The target is an SseB protein N-terminal domain-containing protein from Streptomyces.

Target sequence: MDDEYGPVVASFTRAEFFADGTFIAVPPVVSSAAGLKMPVIITVGARQEFVTGDGGEDDRLRAVLFAVARAVEQAPVGEVCFVVPAGELPCGREPIGADRLIAITEPGDTGEPVLTMMLPGEM

Starting antibody Fv, numbered sequentially along each chain: VH: QVQLVESGGGVVRPGRSLRLSCAASGFTFGFRLINWVRQAPGKGLEWVAYIWNLIDFTYYRDSVKGRFTISRDDSKNTLYLQMNSLRTEDTAVYYCARMGFSRDRGGNYYFVTDVWGLGTTVTVSS VL: DIVMTQSPLSLSVTPGEPASISCRSSQSLIGRYGRSYLDWYLQKPGHSPQLLIYLASNRASGVPDRFSGSGSGTEYTLKISRVEAEDVGVYYCMQRVQKPLTFGQGTKLEIK

Predicted starting complex, target first:
């Protein structure tokens, strides 16, 4: 039933992406302080675009998380996909010019929601 | 396996308080969106409030805001609706209902209200 | 608040015949992501509500294919292609495009 016709079970895909460095877990204390109480993941691409730099990474990550939390709060009730325009986000040291951040909620290993922040065109 | 069971209803006079419970089995409330919906005798459904634990957010309909409060006890896997300053118009069967993931034919996930409790009756009368 | 208006409020149908229930909203239910945030529920006599259709046109798990939903913007329709005795109850539309969530008044379906 959740086999060849459904999406890959997120737990398998998630573990592989953590292992190869594509997925970076946001520390729960950081995401929780911004208002996101579920597990939060950021792709290395999205982190490079909006967070990475010589200084101020903590502030930029908090700003990204806060913008996503605001988008979740303002979305239709029960929405799973959230789009944050780049103009509402900080800029990393050497951004490639992404025009938006996408945050997607999917079931995790136990069926609980996990939120993944990514660039357009990533998974 | 996934169930919600409400309890704590009763008959009270206006101005009094009641605390409703919504006990979950087969899942934890942790990151779920849970609605409280009520139905007055012979009437339709009316949304009351929700809690979305993902963002630590609660929202209440105007007529209950300031009087009703949602809380939870993780050790008992139970949500509560504390109802203060009850009025006759609060008389209803109260349901809790969770939103869970549903997958469409294209494999996309959505939150939908997939589980409803059995309801508990609150009667407010002089 | 978005006002949801159902039509008809009561419907009596011969078994095997189709049924159609309308739901109109006072504001568009299309969210910023292009979807229609309208769900349909059935409350059978003596039971809790159960989800039939979510996001205007998607059948919930276990719902027979004789149920279908359509519409966009401010007008939505629930259709039952061939009514069966088990379909008796009250049908509600609900919007969740914005807070507070609001239901239609309900449509009671009976068998002739």

All structures and binding outcomes here are computed rather than measured.

Round 1 combines heavy-chain p.Phe101Tyr/p.Gly107Pro with light-chain p.Tyr33Gly and is predicted to bind more weakly than the starting design, which remains the current lead. In CDR-H3, Tyr101 adds a hydrogen bond to the backbone of target Glu106 but loses the phenylalanine's contact with target Thr105. Heavy-chain position 107 makes no lasting contact either way. In CDR-L1, glycine removes a ring that lay against target Glu79 and Val83, so lost packing may outweigh the new bond.

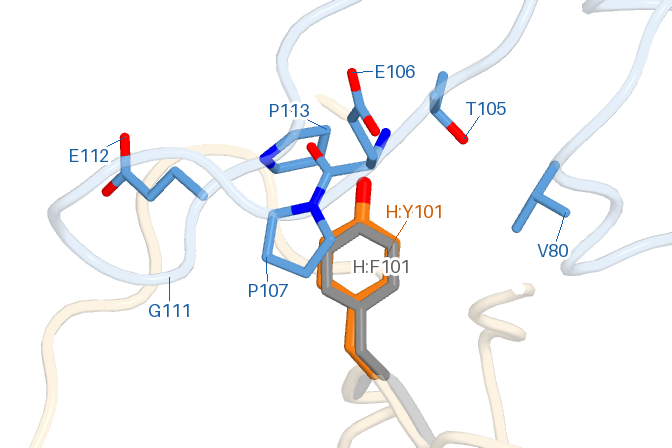
Heavy-chain p.Phe101Tyr beside target Thr105, Glu106, Pro107 and Pro113, with the old side chain gray, the new one orange and the target blue. Here and below, any dashes link polar atoms that lie close in one sampled model; the text goes by what most predictions agree on, which may be fewer bonds.

Round 2, heavy-chain p.Phe111Val with light-chain p.Tyr33Ala/p.Tyr37Asn, leaves predicted binding about the same and is not kept. In CDR-H3, Val111 retains target Gly78 and Val80 but no longer reaches Thr105 or Pro113. Light-chain Ala33 only grazes the target, and light-chain Asn37 lacks the tyrosine's hydrogen bond to target Glu79. The contacts do not explain why these losses are tolerated.

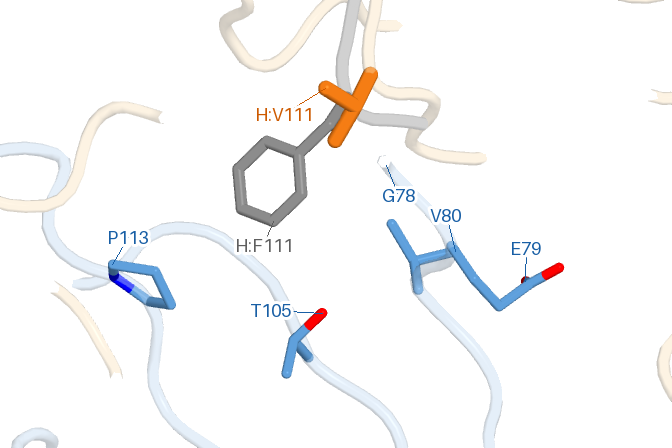
Heavy-chain p.Phe111Val with target Gly78, Val80, Thr105 and Pro113.

In round 3, heavy-chain p.Tyr50Arg/p.Phe57Tyr with light-chain p.Arg35Val is strongly disfavored by the calculation. The variant cannot be placed reliably on the target, so its contacts are unknown. In the current lead, CDR-H2 Tyr50 and Phe57 rest against target Val77 and Glu73, respectively. Putting a charge beside the nonpolar valine is one possible cause.

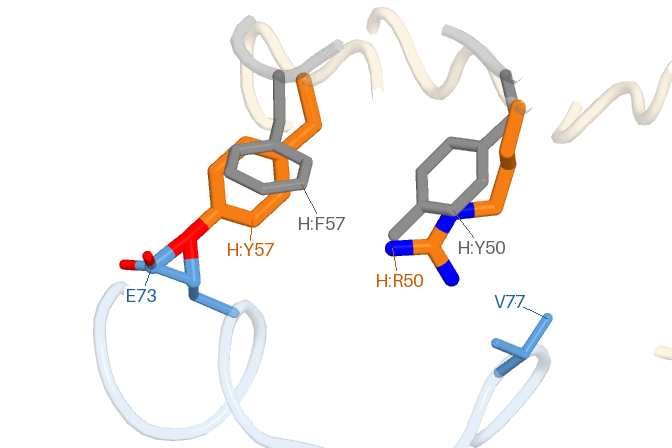
Heavy-chain p.Tyr50Arg/p.Phe57Tyr with target Glu73 and Val77.

Round 4 pairs heavy-chain p.Phe57Met with light-chain p.Tyr33Phe/p.Leu101Lys and is predicted to impair binding greatly. Heavy-chain Met57 still meets target Glu73, and light-chain Phe33 adds target Cys81 to its contacts. In CDR-L3, Lys101 takes the leucine's place against target Val77. Burying a charge there may be costly, although the substitution is not tested alone.

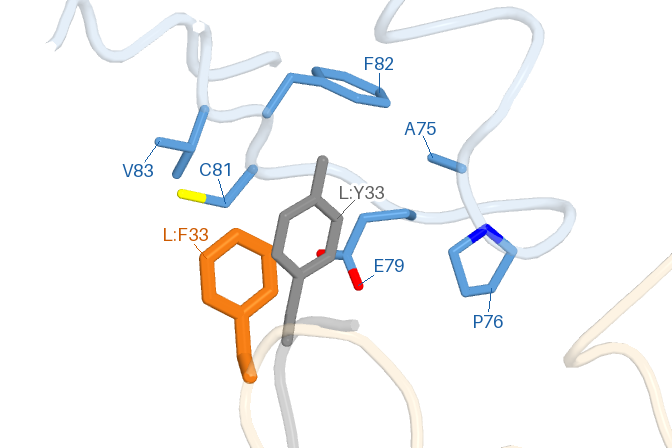
Light-chain p.Tyr33Phe with target Glu79, Cys81 and Val83.

Round 5, heavy-chain p.Phe31Tyr/p.Phe57Tyr with light-chain p.Tyr37Trp, is roughly level by the score and is set aside. In CDR-H1, Tyr31 keeps target Glu112 and Pro113 but loses target Lys37, Met38 and Pro39. Heavy-chain Tyr57 stays against target Glu73. Light-chain Trp37 trades a hydrogen bond to target Glu79 for added packing on target Gly78.

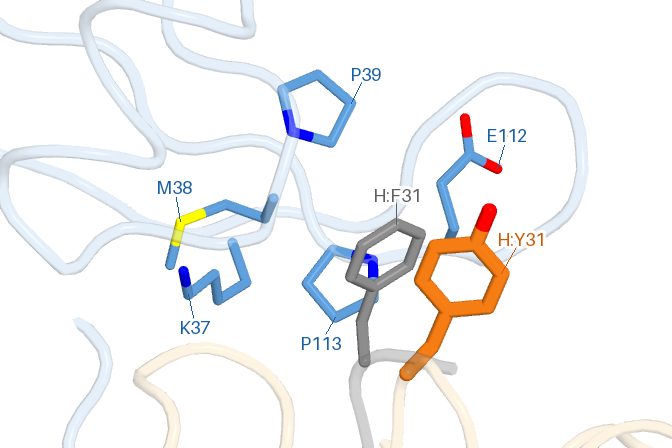
Heavy-chain p.Phe31Tyr with target Lys37, Met38, Pro39, Glu112 and Pro113.

Round 6 joins heavy-chain p.Phe57Lys to light-chain p.Tyr33Phe/p.Tyr37Trp. It is predicted to improve binding and becomes the current lead. The two CDR-L1 rings keep their predecessors' packing and add target Cys81 and Gly78, while light-chain Arg32 gains target Val83. Heavy-chain Lys57 puts a complementary charge against target Glu73, though no salt bridge is modelled. Each light-chain substitution has already appeared without a gain, so the benefit may come from the lysine or from the combination.

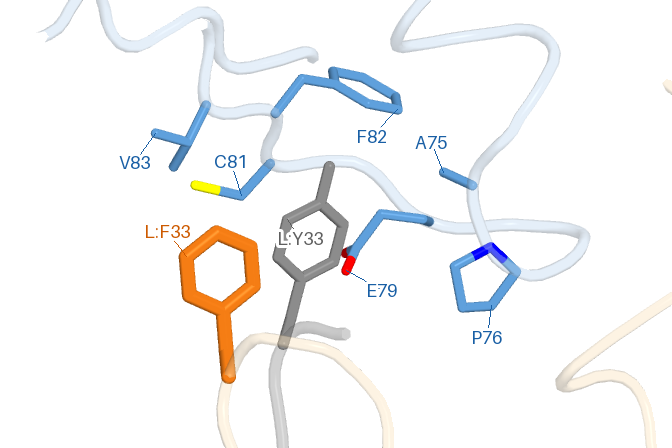
Light-chain p.Tyr33Phe beside target Glu79, Cys81, Phe82 and Val83.

In round 7, heavy-chain p.Leu33Glu/p.Phe101Leu/p.Val112Ala is inferior to the current lead by the score. CDR-H1 Glu33 gives up the leucine's contact with target Val77. Heavy-chain Leu101 only brushes the target, where phenylalanine covered target Thr105 to Pro107 and Pro113. Heavy-chain position 112 has no stable contact before or after, so lost nonpolar packing at the other two sites is the likelier cause.

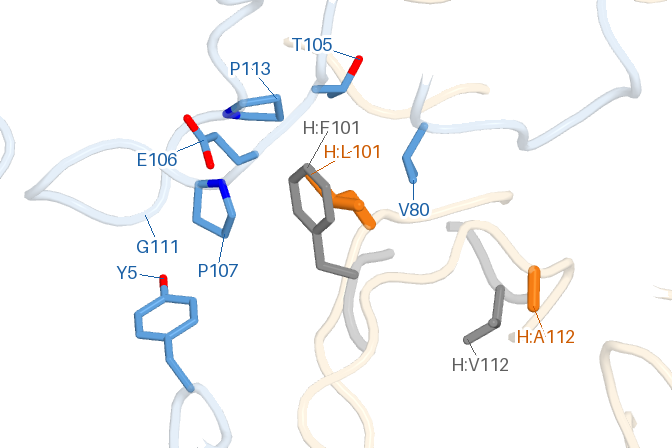
Heavy-chain p.Phe101Leu/p.Val112Ala with target Val80, Thr105, Pro107 and Pro113.

Round 8, heavy-chain p.Arg32Tyr/p.Ile55Val with light-chain p.Phe33Tyr, makes little difference to predicted binding and is not retained. Heavy-chain Tyr32 gains target Pro113, while the shorter CDR-H2 Val55 keeps target Val72 but loses Glu73. Light-chain Tyr33 hydrogen-bonds to the backbone of target Val83 but leaves target Glu79 and Cys81. Gains and losses plausibly cancel.

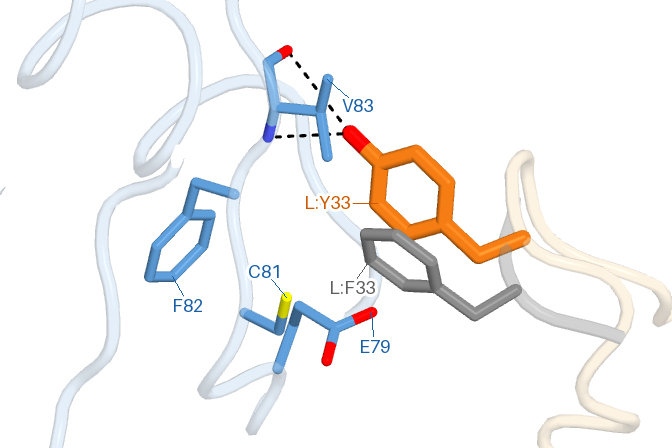
Light-chain p.Phe33Tyr with target Glu79, Cys81 and Val83.

Round 9 alters CDR-H2 with heavy-chain p.Trp52Phe/p.Ile55Asn/p.Tyr59Lys, which the calculation disfavors. Heavy-chain Phe52 still touches target Val72, but with a smaller ring. Heavy-chain Asn55 replaces packing on target Val72 and Glu73 with a hydrogen bond to the glutamate. Heavy-chain Lys59 forms a salt bridge to that same glutamate in place of the tyrosine's hydrogen bond and packing. The new polar contacts apparently do not repay the lost nonpolar surface.

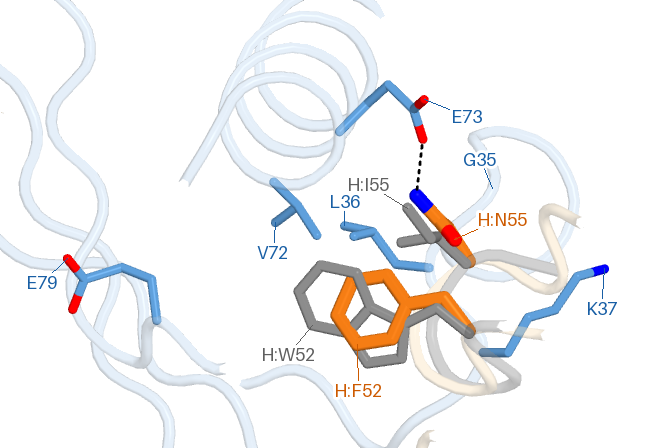
Heavy-chain p.Trp52Phe/p.Ile55Asn with target Lys37, Val72 and Glu73.

With heavy-chain p.Tyr110Leu/p.Phe111Arg and light-chain p.Arg32Pro, the round 10 variant is predicted to bind far more weakly. Heavy-chain Arg111 gains hydrogen bonds to target Thr105 and the Glu79 backbone but loses target Pro113, and heavy-chain Leu110 scarcely reaches target Val80. Light-chain position 32 shifts from target Val83 to Pro76. The unchanged heavy-chain Phe101 also loses target Thr105 to Pro107, suggesting wider disruption of CDR-H3 packing.

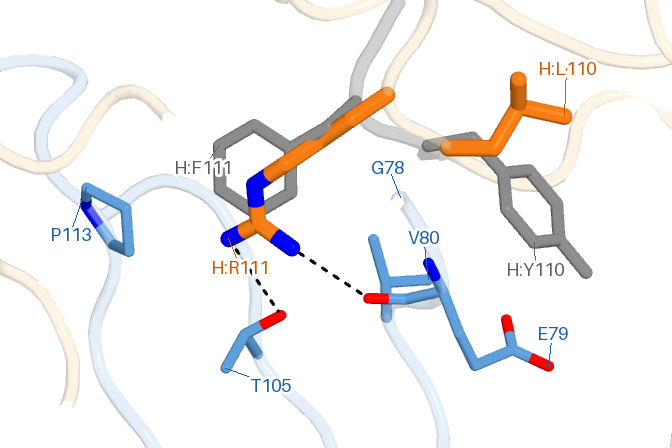
Heavy-chain p.Tyr110Leu/p.Phe111Arg with target Gly78, Glu79, Val80 and Thr105.

Round 11, heavy-chain p.Leu33Ser/p.Gly100Ser with light-chain p.Val97Leu, is about neutral in the calculation, so the current lead stands. Heavy-chain position 33 loses target Val77, and position 100 still makes no regular contact. Compensation may come from the longer CDR-L3 Leu97 settling against target Pro76 and from heavy-chain Trp52 picking up target Val77.

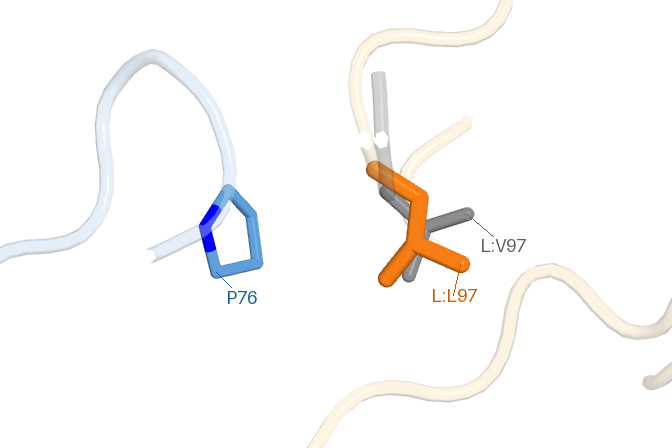
Light-chain p.Val97Leu with target Pro76.

In round 12, heavy-chain p.Tyr109Ala with light-chain p.Arg32Ser/p.Trp37Tyr is predicted to impair binding. CDR-H3 Ala109 lacks the ring that lay on target Pro107, and light-chain Ser32 falls short of target Val83. Light-chain Tyr37 recovers its hydrogen bond to target Glu79 but packs only against target Pro76. All three shrink the contact surface, and any could contribute.

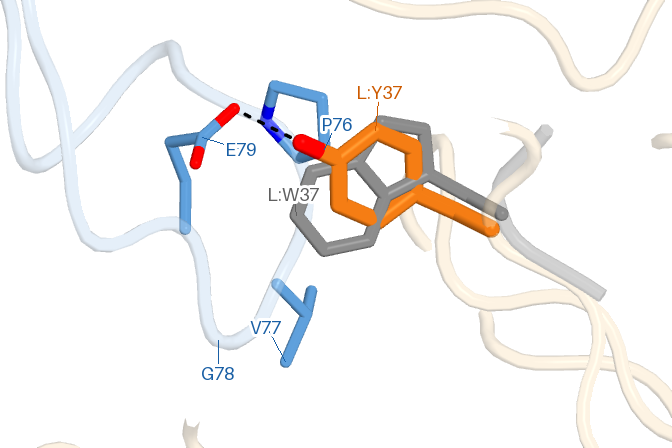
Light-chain p.Trp37Tyr with target Pro76 to Glu79.

Round 13, heavy-chain p.Asn53Val/p.Leu54Tyr/p.Phe101Asn, is far inferior by the score. In CDR-H2, Val53 loses only a glancing contact, and Tyr54 preserves both the backbone hydrogen bond to target Lys37 and the packing on target Met38 and Pro113. The small, polar heavy-chain Asn101 keeps only target Pro107 from the patch that phenylalanine covered, making it the likeliest cause.

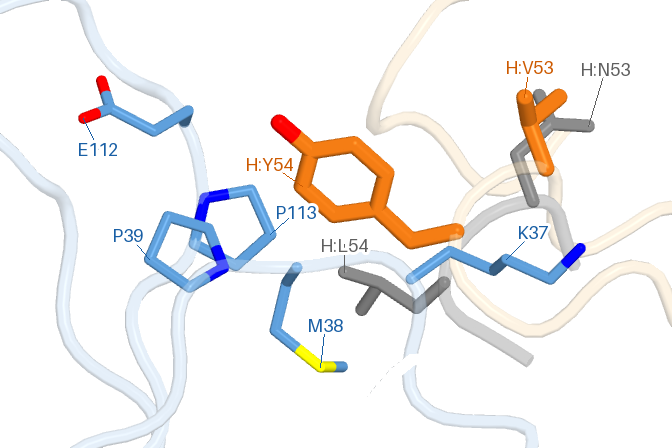
Heavy-chain p.Asn53Val/p.Leu54Tyr with target Lys37, Met38 and Pro113.

Round 14 introduces heavy-chain p.Phe31Leu/p.Tyr50Lys/p.Arg103Tyr and is heavily disfavored by the calculation. No dependable binding geometry emerges. In the current lead, heavy-chain Phe31 lies across target Lys37 to Pro39, Glu112 and Pro113, while CDR-H3 Arg103 has no lasting contact. As in round 3, a positive charge replaces heavy-chain Tyr50 beside target Val77, which points to that change without proving it responsible.

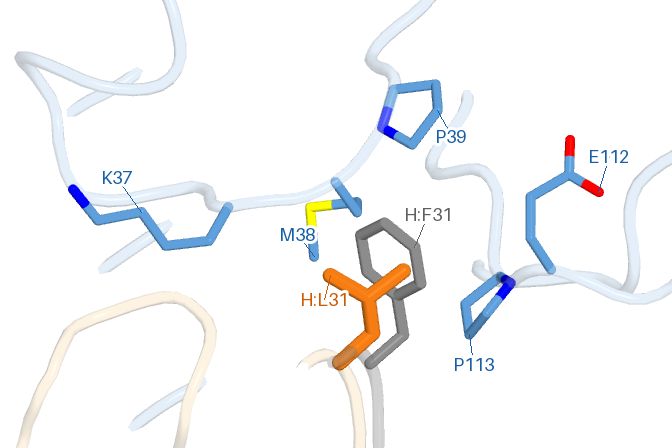
Heavy-chain p.Phe31Leu, laid onto the earlier design's pose, with target Lys37 to Pro39, Glu112 and Pro113.

For round 15, heavy-chain p.Arg32Asn with light-chain p.Trp37Glu/p.Arg96Lys, much weaker binding is predicted. Light-chain Glu37 keeps only the tryptophan's packing on target Pro76 and sits close to target Glu79, where like charges probably repel. CDR-L3 Lys96 retains the backbone-to-backbone bond with target Val77 but loses the arginine's additional hydrogen bond and packing there. Heavy-chain position 32 remains without a stable contact.

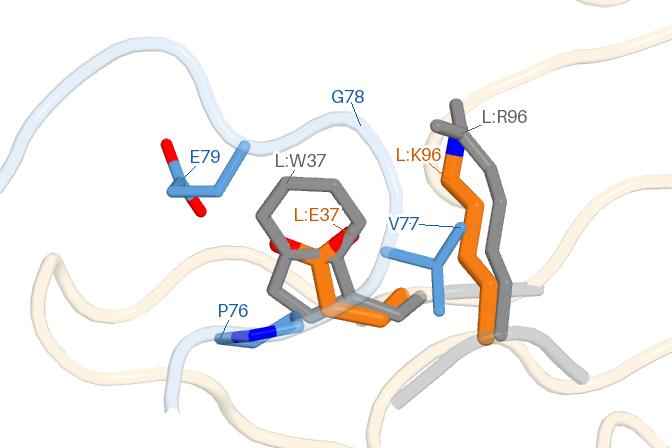
Light-chain p.Trp37Glu/p.Arg96Lys with target Pro76 to Glu79.

Round 16, heavy-chain p.Phe31Asn/p.Tyr110Val/p.Phe111Tyr, is favored by the calculation and becomes the current lead. Heavy-chain Asn31 gives up the phenylalanine's broad packing, and heavy-chain Val110 only skims target Val80. Heavy-chain Tyr111 keeps the backbone bond to target Gly78 and packing on Gly78 and Val80, but loses target Thr105 and Pro113. New contacts from heavy-chain Tyr109 to target Val80 and Glu106 may help, though the contacts do not fully explain the gain.

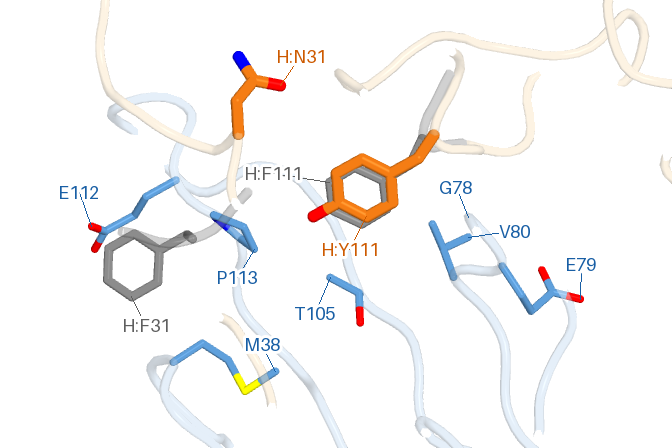
Heavy-chain p.Phe31Asn/p.Phe111Tyr with target Met38, Gly78, Val80 and Pro113.

In round 17, heavy-chain p.Arg32His/p.Asn53Thr/p.Met99Leu is predicted to bind more tightly and is carried forward. Heavy-chain His32, like the arginine, makes no persistent contact. Heavy-chain Thr53 still just brushes target Lys37, and CDR-H3 Leu99 grazes target Gly78 as well as Val77. These marginal contacts do not account for the improvement.

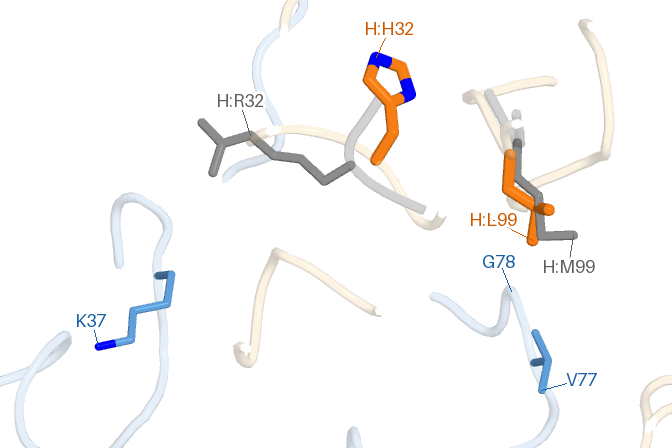
Heavy-chain p.Arg32His/p.Met99Leu with target Lys37, Val77 and Gly78.

The round 17 design is the best overall, far superior to the start by the score and with a confidently modelled interface. It carries heavy-chain p.Phe31Asn/p.Arg32His/p.Asn53Thr/p.Phe57Lys/p.Met99Leu/p.Tyr110Val/p.Phe111Tyr and light-chain p.Tyr33Phe/p.Tyr37Trp.

Final sequence: VH: QVQLVESGGGVVRPGRSLRLSCAASGFTFGNHLINWVRQAPGKGLEWVAYIWTLIDKTYYRDSVKGRFTISRDDSKNTLYLQMNSLRTEDTAVYYCARLGFSRDRGGNYVYVTDVWGLGTTVTVSS VL: DIVMTQSPLSLSVTPGEPASISCRSSQSLIGRFGRSWLDWYLQKPGHSPQLLIYLASNRASGVPDRFSGSGSGTEYTLKISRVEAEDVGVYYCMQRVQKPLTFGQGTKLEIK

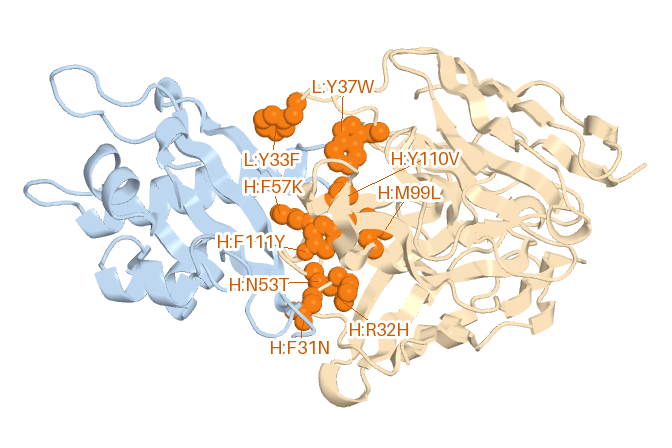
The final complex, with the target pale blue, the binder pale orange and side chains that differ from the start as orange spheres.

Because substitutions always come in groups, the preferences at single positions are inferred. The predictions favor a binder that surrounds the target's Pro76 to Val80 loop with aromatic and aliphatic side chains. Heavy-chain Tyr50 and light-chain Leu101 lie against target Val77, whose backbone is held by light-chain Arg96. Light-chain Trp37 and Phe33 flank target Glu79, and heavy-chain Tyr111 covers target Gly78 and Val80.

Beyond that loop, the predictions favor phenylalanine at heavy-chain 101 and a ring at heavy-chain 109 over target Thr105 to Pro107. They also favor nonpolar heavy-chain Trp52 and Ile55 on target Val72, with heavy-chain Lys57 beside target Glu73, while heavy-chain Leu54 supplies a backbone bond to target Lys37. A ring at heavy-chain 31 appears dispensable.

The calculation disfavors designs with a positive charge at heavy-chain 50 or 111 or light-chain 101, a negative charge at light-chain 37 or heavy-chain 33, or any tested replacement of heavy-chain Phe101. Designs that trade packing for new hydrogen bonds show no predicted gain.